Reshaping a nanobody against NapD

The starting design is a nanobody that rests its CDR loops and part of its framework against NapD, the periplasmic nitrate reductase chaperone, here from Bacteroidota.

The target sequence, possibly one domain of the protein: MPIKSYLAHPIAGKKEELMTALVSLGQCEVIPAENQNILVLVTDTHTEKEDEILKEKIEALSSLKLLALVSGFNTSQ

The starting nanobody: EVQLLESGGGEVQPGGSLRLSCAASGFTFSDYIMSWYRQAPGKQREWVSTIDPDGGTSYAESVKGRFTISRDNAKNTLYLQMSSLRAEDTAVYYCATLRLRGRSGKKTVYFYWGQGTLVTVKP

Computed backbone of the complex, before any changes:
């Protein structure tokens, strides 16, 4: 049951495009930054193979500049 | 009130080493993910490395094996040990943290940045 968190860096001016594309893929929660061109992405898949497939789909998005894995991200406050 | 102050930048020869520090205040440092970003002249700011509260780390591919992020929670200080420096590592390096904000069902993050410290690797 892999859960992974990322900092997703959109191409300049493409933050909303990237957010829409990520939401449409499913299996992930997308949390935008209020004050930066960055999204936090949390993926939740059933197997490591599904996780790899989802990551490949995310990395293929044309609105994405860089996807950076972050460890230990806590979405609760 | 969140304050981040970077130091330790300077000029270095290729293959050299530097250690950057970031003094943090205005929040419970030990509870937060801390990151380094950098911005080269004429380029956009890019992610370098992140360390979580529990010590888990991640690195941009371009710095893996050369840079080590660490934290000292007793001193509220984030570090970046840089080694095997290259000309392309020349940049202003920024300490950053992010906080999750918002209410149930409408979450955002907010980024806080330091002023930056300049690292110059001479060609």
């Amino acid at each position: 049951m892999p859960i992974k968190s990322y900092l997703a860096h959109p191409i300049a001016g493409k933050k909303e495009e990237l957010m829409t594309a990520l939401v449409s893929l499913g299996q992930c929660e997308v949390i935008p930054a209020e004050n930066q061109n960055i999204l936090v992405l949390v993926t939740d898949t059933h197997t490591e193979k599904e996780d790899e497939i989802l990551k490949e789909k995310i990395e293929a998005l044309s609105s994405l500049k860089l996807l950076a894995l972050v460890s230990g991200f806590n979405t609760s406050q | 009130e969140v304050q981040l102050l970077e130091s330790g930048g300077g000029e270095v020869q290729p293959g050299g080493s530097l250690r950057l520090s970031c003094a943090a205040s205005g929040f419970t440092f030990s509870d937060y993910i801390m990151s380094w970003y950098r911005q080269a002249p004429g380029k956009q700011r890019e992610w370098v490395s992140t360390i979580d509260p529990d010590g888990g780390t991640s690195y941009a591919e371009s710095v893996k094996g050369r840079f080590t992020i660490s934290r000292d929670n007793a001193k509220n200080t984030l570090y970046l040990q840089m080694s095997s420096l290259r000309a392309e590592d020349t940049a202003v390096y920024y300490c950053a943290t992010l906080r999750l904000r918002g209410r149930s069902g409408k979450k955002t993050v907010y980024f806080y940045w330091g002023q930056g410290t300049l690292v110059t690797v001479k060609p």

Residues are numbered sequentially along each chain, not by an antibody scheme. In CDR3, V109 pairs backbone to backbone with NapD's P32 and E34, while R101 and T108 also engage that glutamate. Framework residues Y37 and W47 meet the target's H9, CDR2 lies along its L69 to G72 stretch, and the nanobody's I33 and L98 lean on NapD's F73. All structures here are computed, and every effect on binding is calculated rather than measured.

Trial 1, T108L + Y110T, ranks worse than the starting design. In CDR3, T108 hydrogen-bonds to NapD's E34, and Y110 lies against the target's E34 and N35. Leucine's side chain cannot make that bond and threonine lacks the ring, but the variant has no reliable pose to test either explanation.

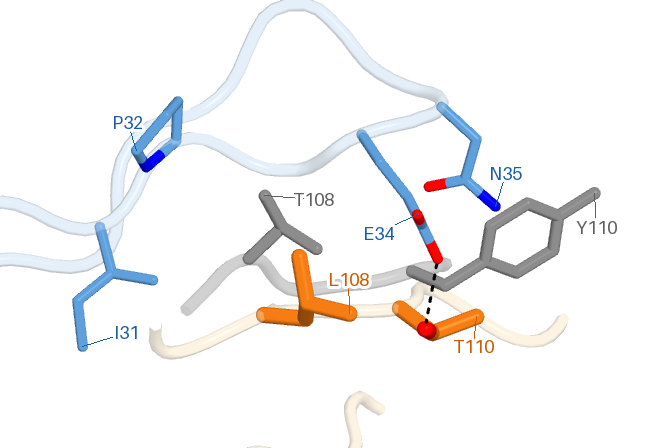
T108L + Y110T near NapD's E34 and N35, with old side chains gray, new ones orange and target residues blue. Throughout, dashed lines are the polar contacts of just the one model drawn; a bond that most other predictions lack is treated as absent in the text.

In trial 2, S58W + R101N, predicted affinity decreases. The mutations replace CDR2's S58, which hydrogen-bonds to the backbone of NapD's L69, and CDR3's R101, which forms a salt bridge with its E34. Either loss could matter, though the variant's placement is uncertain.

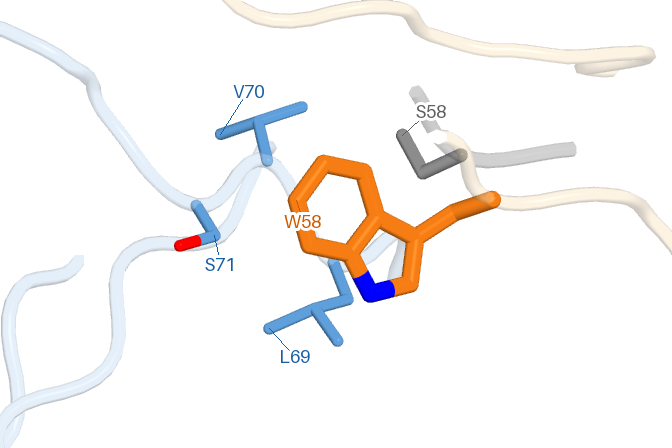
S58W beside NapD's L69, V70 and S71.

Trial 3 combines S58I + K107S + V109G + F111L and is predicted to be deleterious. The nanobody's V109 and F111 normally cover NapD's A33, I38 and V40, and smaller side chains may leave this hydrophobic patch underfilled. Without a dependable pose, that cannot be separated from changing the hydrogen-bonding S58 and K107.

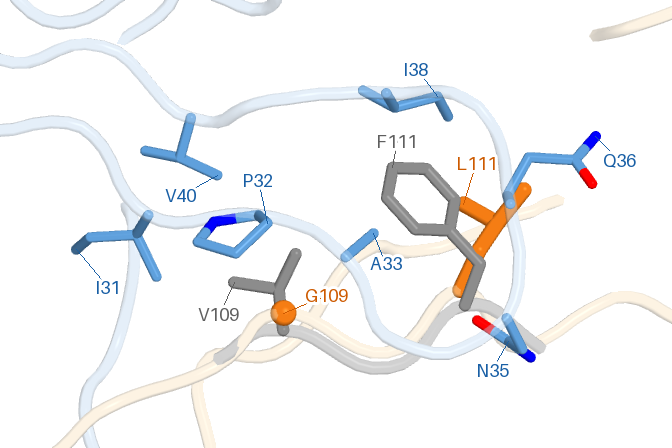
V109G + F111L with NapD's A33, I38 and V40.

With L98F in trial 4, the modelled interface improves. Leucine at this CDR3 position touches only NapD's F73, whereas phenylalanine also reaches the target's L7 and V40. The larger ring seems to fill hydrophobic space against the strands, and this variant becomes the current lead.

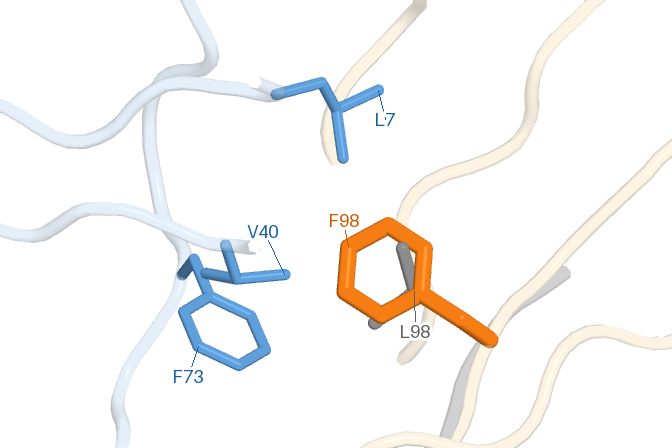
L98F among NapD's L7, V40 and F73.

Trial 5, I33L + S35Y + T108G + Y110F, ranks far worse. In CDR1, I33 rests on NapD's V70 and F73, and S35 just grazes its L7. Tyrosine may crowd that spot, while T108G removes a hydroxyl bonded to the target's E34. The variant cannot be placed reliably, so both ideas are tentative.

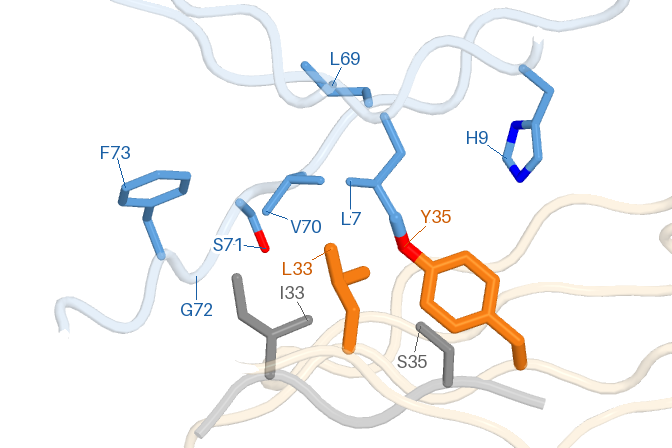
I33L + S35Y near NapD's L7, V70 and F73.

Trial 6 brings D52G + S104G, and predicted affinity increases sharply. CDR2's D52 sits against NapD's S71, which glycine hardly reaches. Its neighbours take over: P53 settles on the target's G72, and D54 hydrogen-bonds to S71. Glycine may let the loop fit more closely, although S104G, off the interface in CDR3, could also contribute. Both mutations join the current lead.

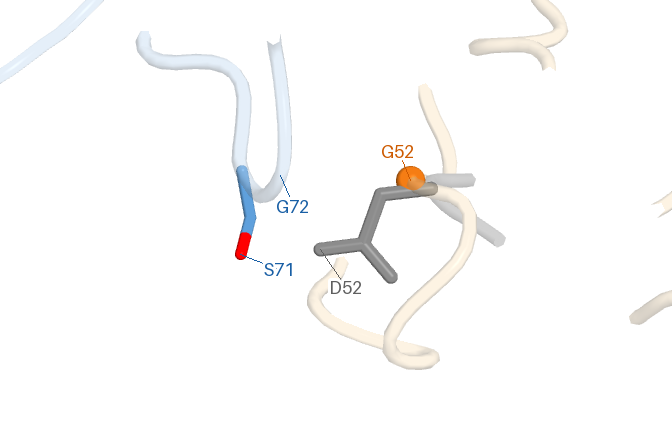
D52G beside NapD's S71 and G72.

D54Y, in trial 7, is predicted to be strongly deleterious. Tyrosine gives up the hydrogen bond to NapD's S71 and finds no lasting contact, and the nanobody's L100 leaves the target's T75. A short carboxylate appears to suit the serine better than a bulky ring does.

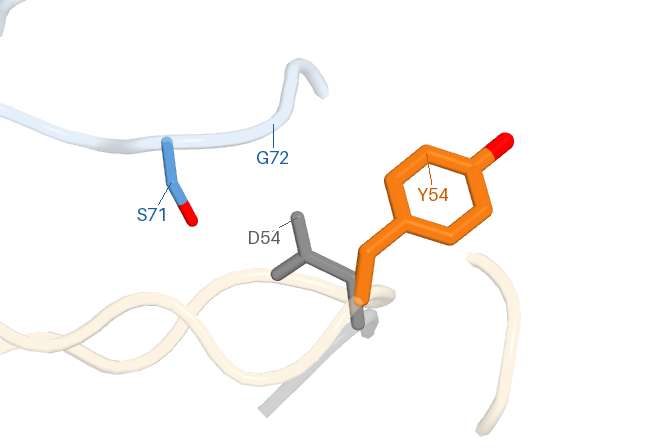
D54Y with NapD's S71 and G72.

Trial 8 makes T108I, and the modelled interface deteriorates markedly. Isoleucine still touches NapD's E34 but cannot hydrogen-bond to it, and the nanobody's R101 stops packing there. Threonine and isoleucine are both branched, which points to the missing hydroxyl.

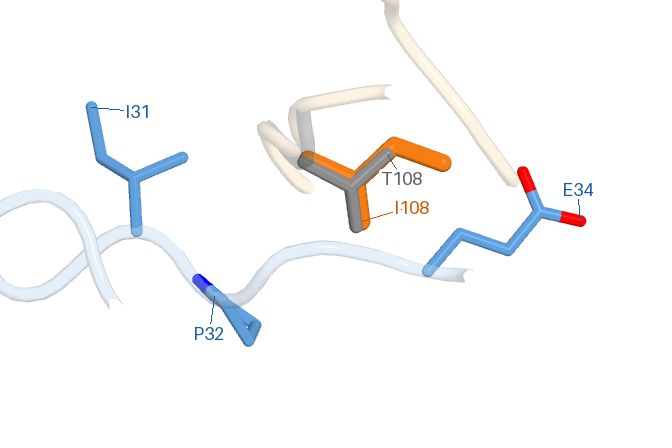
T108I near NapD's P32 and E34.

T108S, in trial 9, is predicted to be neutral, and the current lead stands. Serine keeps both the hydrogen bond and the packing with NapD's E34, though framework Q44 loses its bond to the target's K65. Position 108 apparently needs its hydroxyl and can spare the methyl.

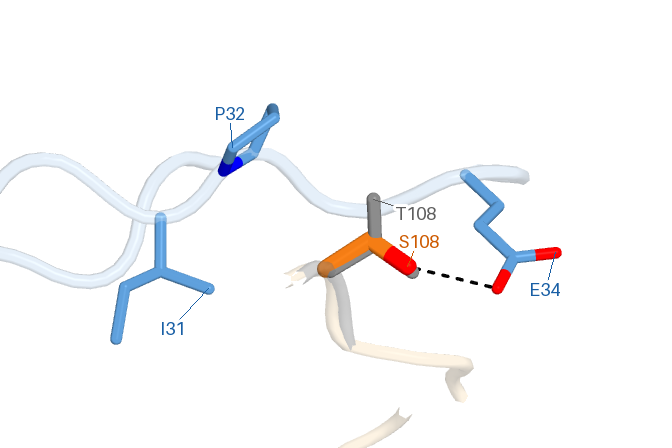
T108S near NapD's P32 and E34.

In trial 10, I33R + L100V, predicted affinity decreases steeply. Arginine still lies on NapD's V70 and F73, but brings a charge to a nonpolar surface. In CDR3, the shorter valine loses leucine's hold on the target's I31 and T75, and elsewhere the nanobody's D54 releases NapD's S71. Either mutation could be responsible.

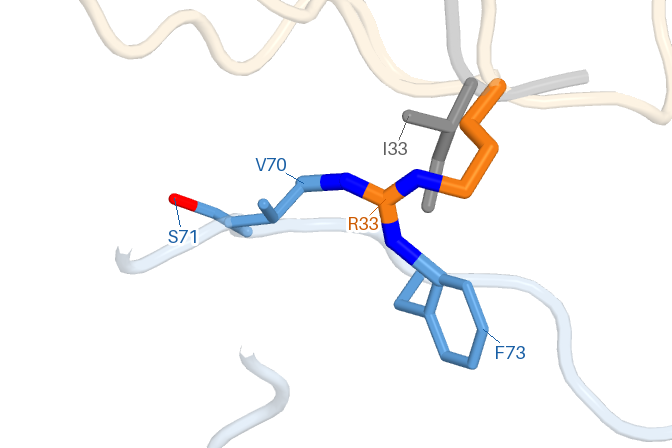
I33R against NapD's V70 and F73.

Trial 11, D54S, ranks worse. Although small and polar, serine makes no stable contact with NapD's S71, and framework contacts with the target's H9 and K65 thin out. Together with D54Y, this suggests that aspartate's particular reach or charge matters.

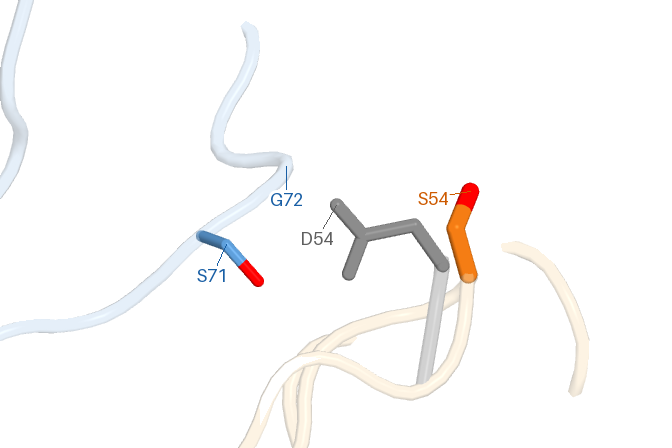
D54S beside NapD's S71 and G72.

With P53L + D54I in trial 12, the modelled interface deteriorates badly. Leucine loses proline's contact with NapD's G72, and isoleucine only brushes that glycine instead of bonding to the target's S71. Losing aspartate fits the earlier results, though removing the rigid proline may add to the cost.

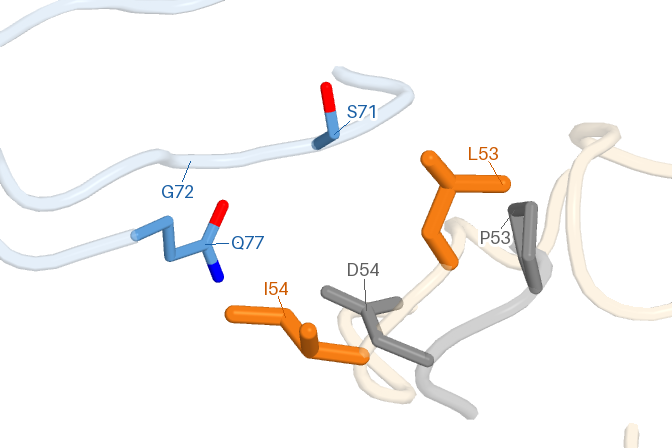
P53L + D54I near NapD's S71 and G72.

Trial 13, F111Y, ranks far worse. Tyrosine keeps this CDR3 position's contacts with NapD's A33, Q36 and I38, and the backbone bond to its N35. Framework Y37 stops packing against the target's H9, but the contacts hardly explain so large a drop. Burying the added hydroxyl may be costly.

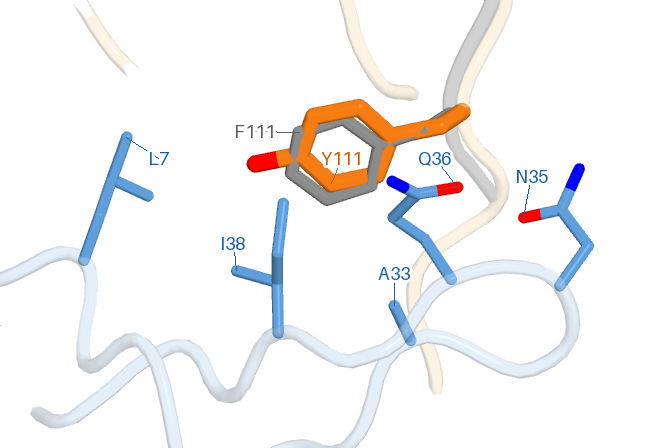
F111Y among NapD's A33, Q36 and I38.

Trial 14, D31N + F98P + R99E + T108S, is predicted to be deleterious. Proline keeps NapD's F73 but loses its L7 and V40, the contacts phenylalanine had added. That is a plausible cause, though not an isolated one. Nanobody positions 31 and 99 stay off the interface, and S108 still bonds to the target's E34.

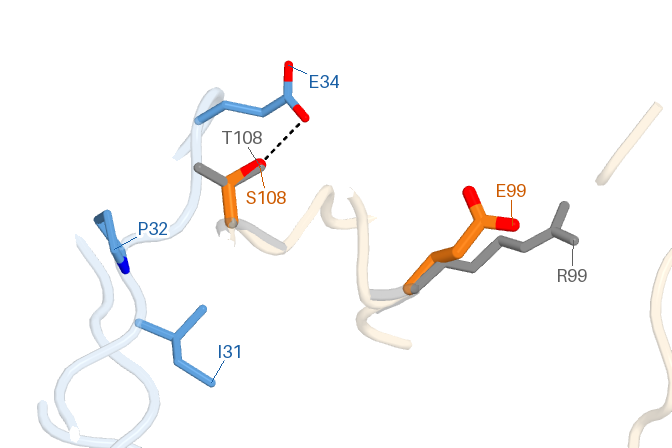
R99E + T108S with NapD's I31, P32 and E34.

In trial 15, S58R + V109R, predicted affinity decreases greatly. Long, charged side chains replace the serine bonded to NapD's L69 backbone and the valine nestled against its A33 and V40. They may not fit, but no trustworthy pose emerges to show this.

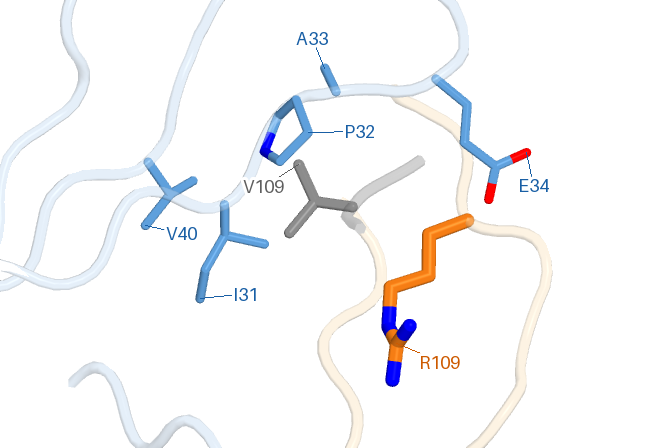
V109R laid onto the earlier design's pose, near NapD's A33 and V40.

Trial 16 combines D31N + I33V + G102V + T108S and is predicted to be beneficial. V33 keeps CDR1 on NapD's V70 and F73, S108 keeps the bond to its E34, and nanobody positions 31 and 102 make no lasting contact before or after. The nanobody's Q44 and T50 even lose contacts, so the gain is unexplained. All four mutations enter the current lead.

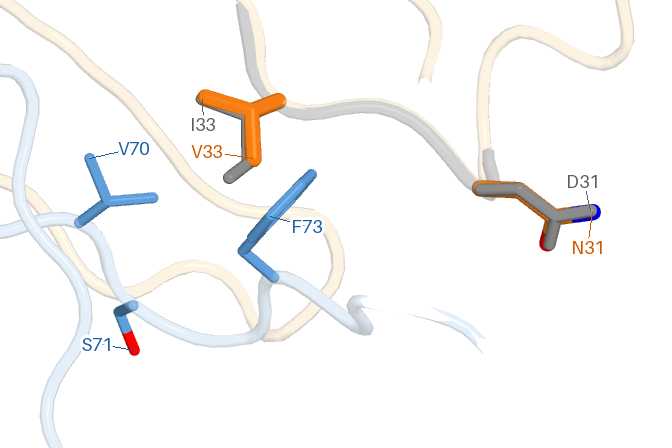
D31N + I33V with NapD's V70, S71 and F73.

Trial 17, L100Q + K107Y, ranks far worse. In the current lead, CDR3's L100 covers NapD's I31 and T75, while K107 touches I31 and forms a salt bridge with the target's E29. Both replacements merely skim the surface, so lost hydrophobic packing and lost charge pairing may each contribute.

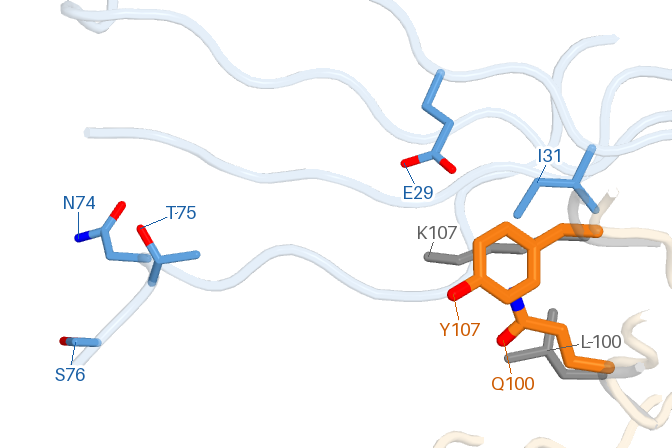
L100Q + K107Y near NapD's E29, I31 and T75.

With G52R + V109A in trial 18, the modelled interface deteriorates sharply. Arginine gains contact with NapD's L69, V70 and S71, while alanine keeps the backbone pairing but no longer reaches its V40. The nanobody's V33 and Y37 also slip off the target's F73 and I38, respectively. The new contacts apparently cannot repay the lost packing.

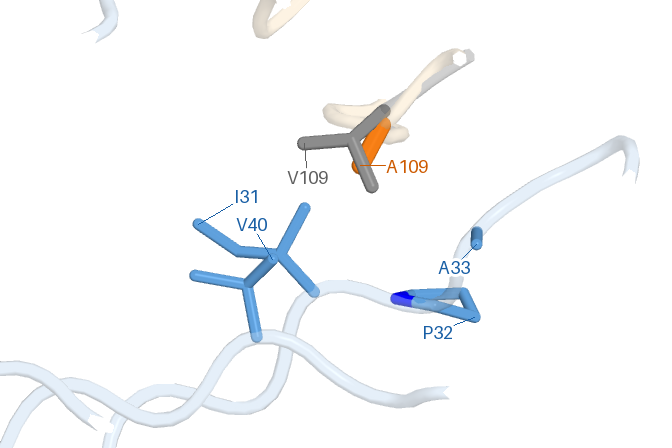
V109A beside NapD's P32, A33 and V40.

Trial 19, P53T + R101K, ranks about the same and is not kept. Threonine adds hydrogen bonds to the backbone of NapD's S71 and G72, while lysine loses arginine's salt bridge to its E34. A gain may offset a loss, or both may be small.

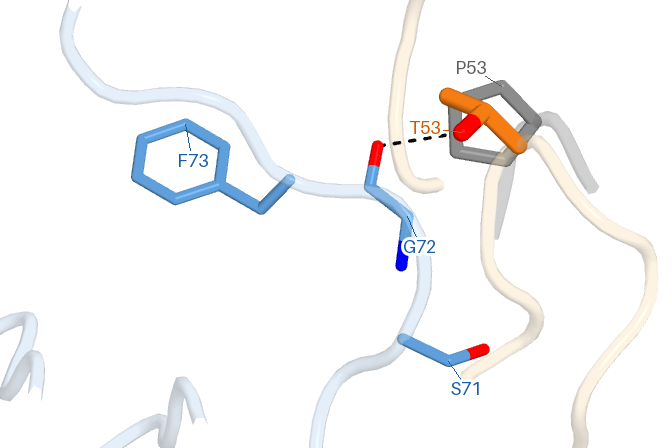
P53T beside NapD's S71, G72 and F73.

The best design is the one from trial 16, which carries D31N + I33V + D52G + L98F + G102V + S104G + T108S. It ranks far better than the start, and its interface is predicted with confidence.

Its sequence: EVQLLESGGGEVQPGGSLRLSCAASGFTFSNYVMSWYRQAPGKQREWVSTIGPDGGTSYAESVKGRFTISRDNAKNTLYLQMSSLRAEDTAVYYCATFRLRVRGGKKSVYFYWGQGTLVTVKP

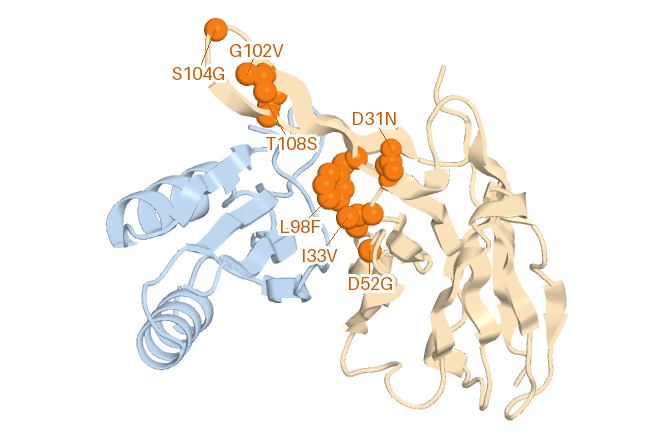
The final complex, with NapD pale blue, the nanobody pale orange and side chains that differ from the start as orange spheres.

The predictions favor a binder with closely fitted hydrophobic side chains in CDR3: F98 on NapD's L7, V40 and F73, L100 on its I31 and T75, V109 on its A33 and V40, and phenylalanine rather than tyrosine at 111. A branched nonpolar residue at nanobody position 33 covers the target's V70 and F73. Framework Y37 and W47 meet its H9, though neither is varied here.

Around that core, they favor serine or threonine at 108 for NapD's E34, and aspartate at 54 for its S71, a bond that appears alongside glycine at 52. The best design also keeps S58 on the target's L69 backbone and pairs R101 and K107 with its E34 and E29, although no trial isolates these positions. The results argue against shrinking the CDR3 core, putting charged or polar groups on the hydrophobic patches, and trading short hydrogen-bonding side chains for bulk.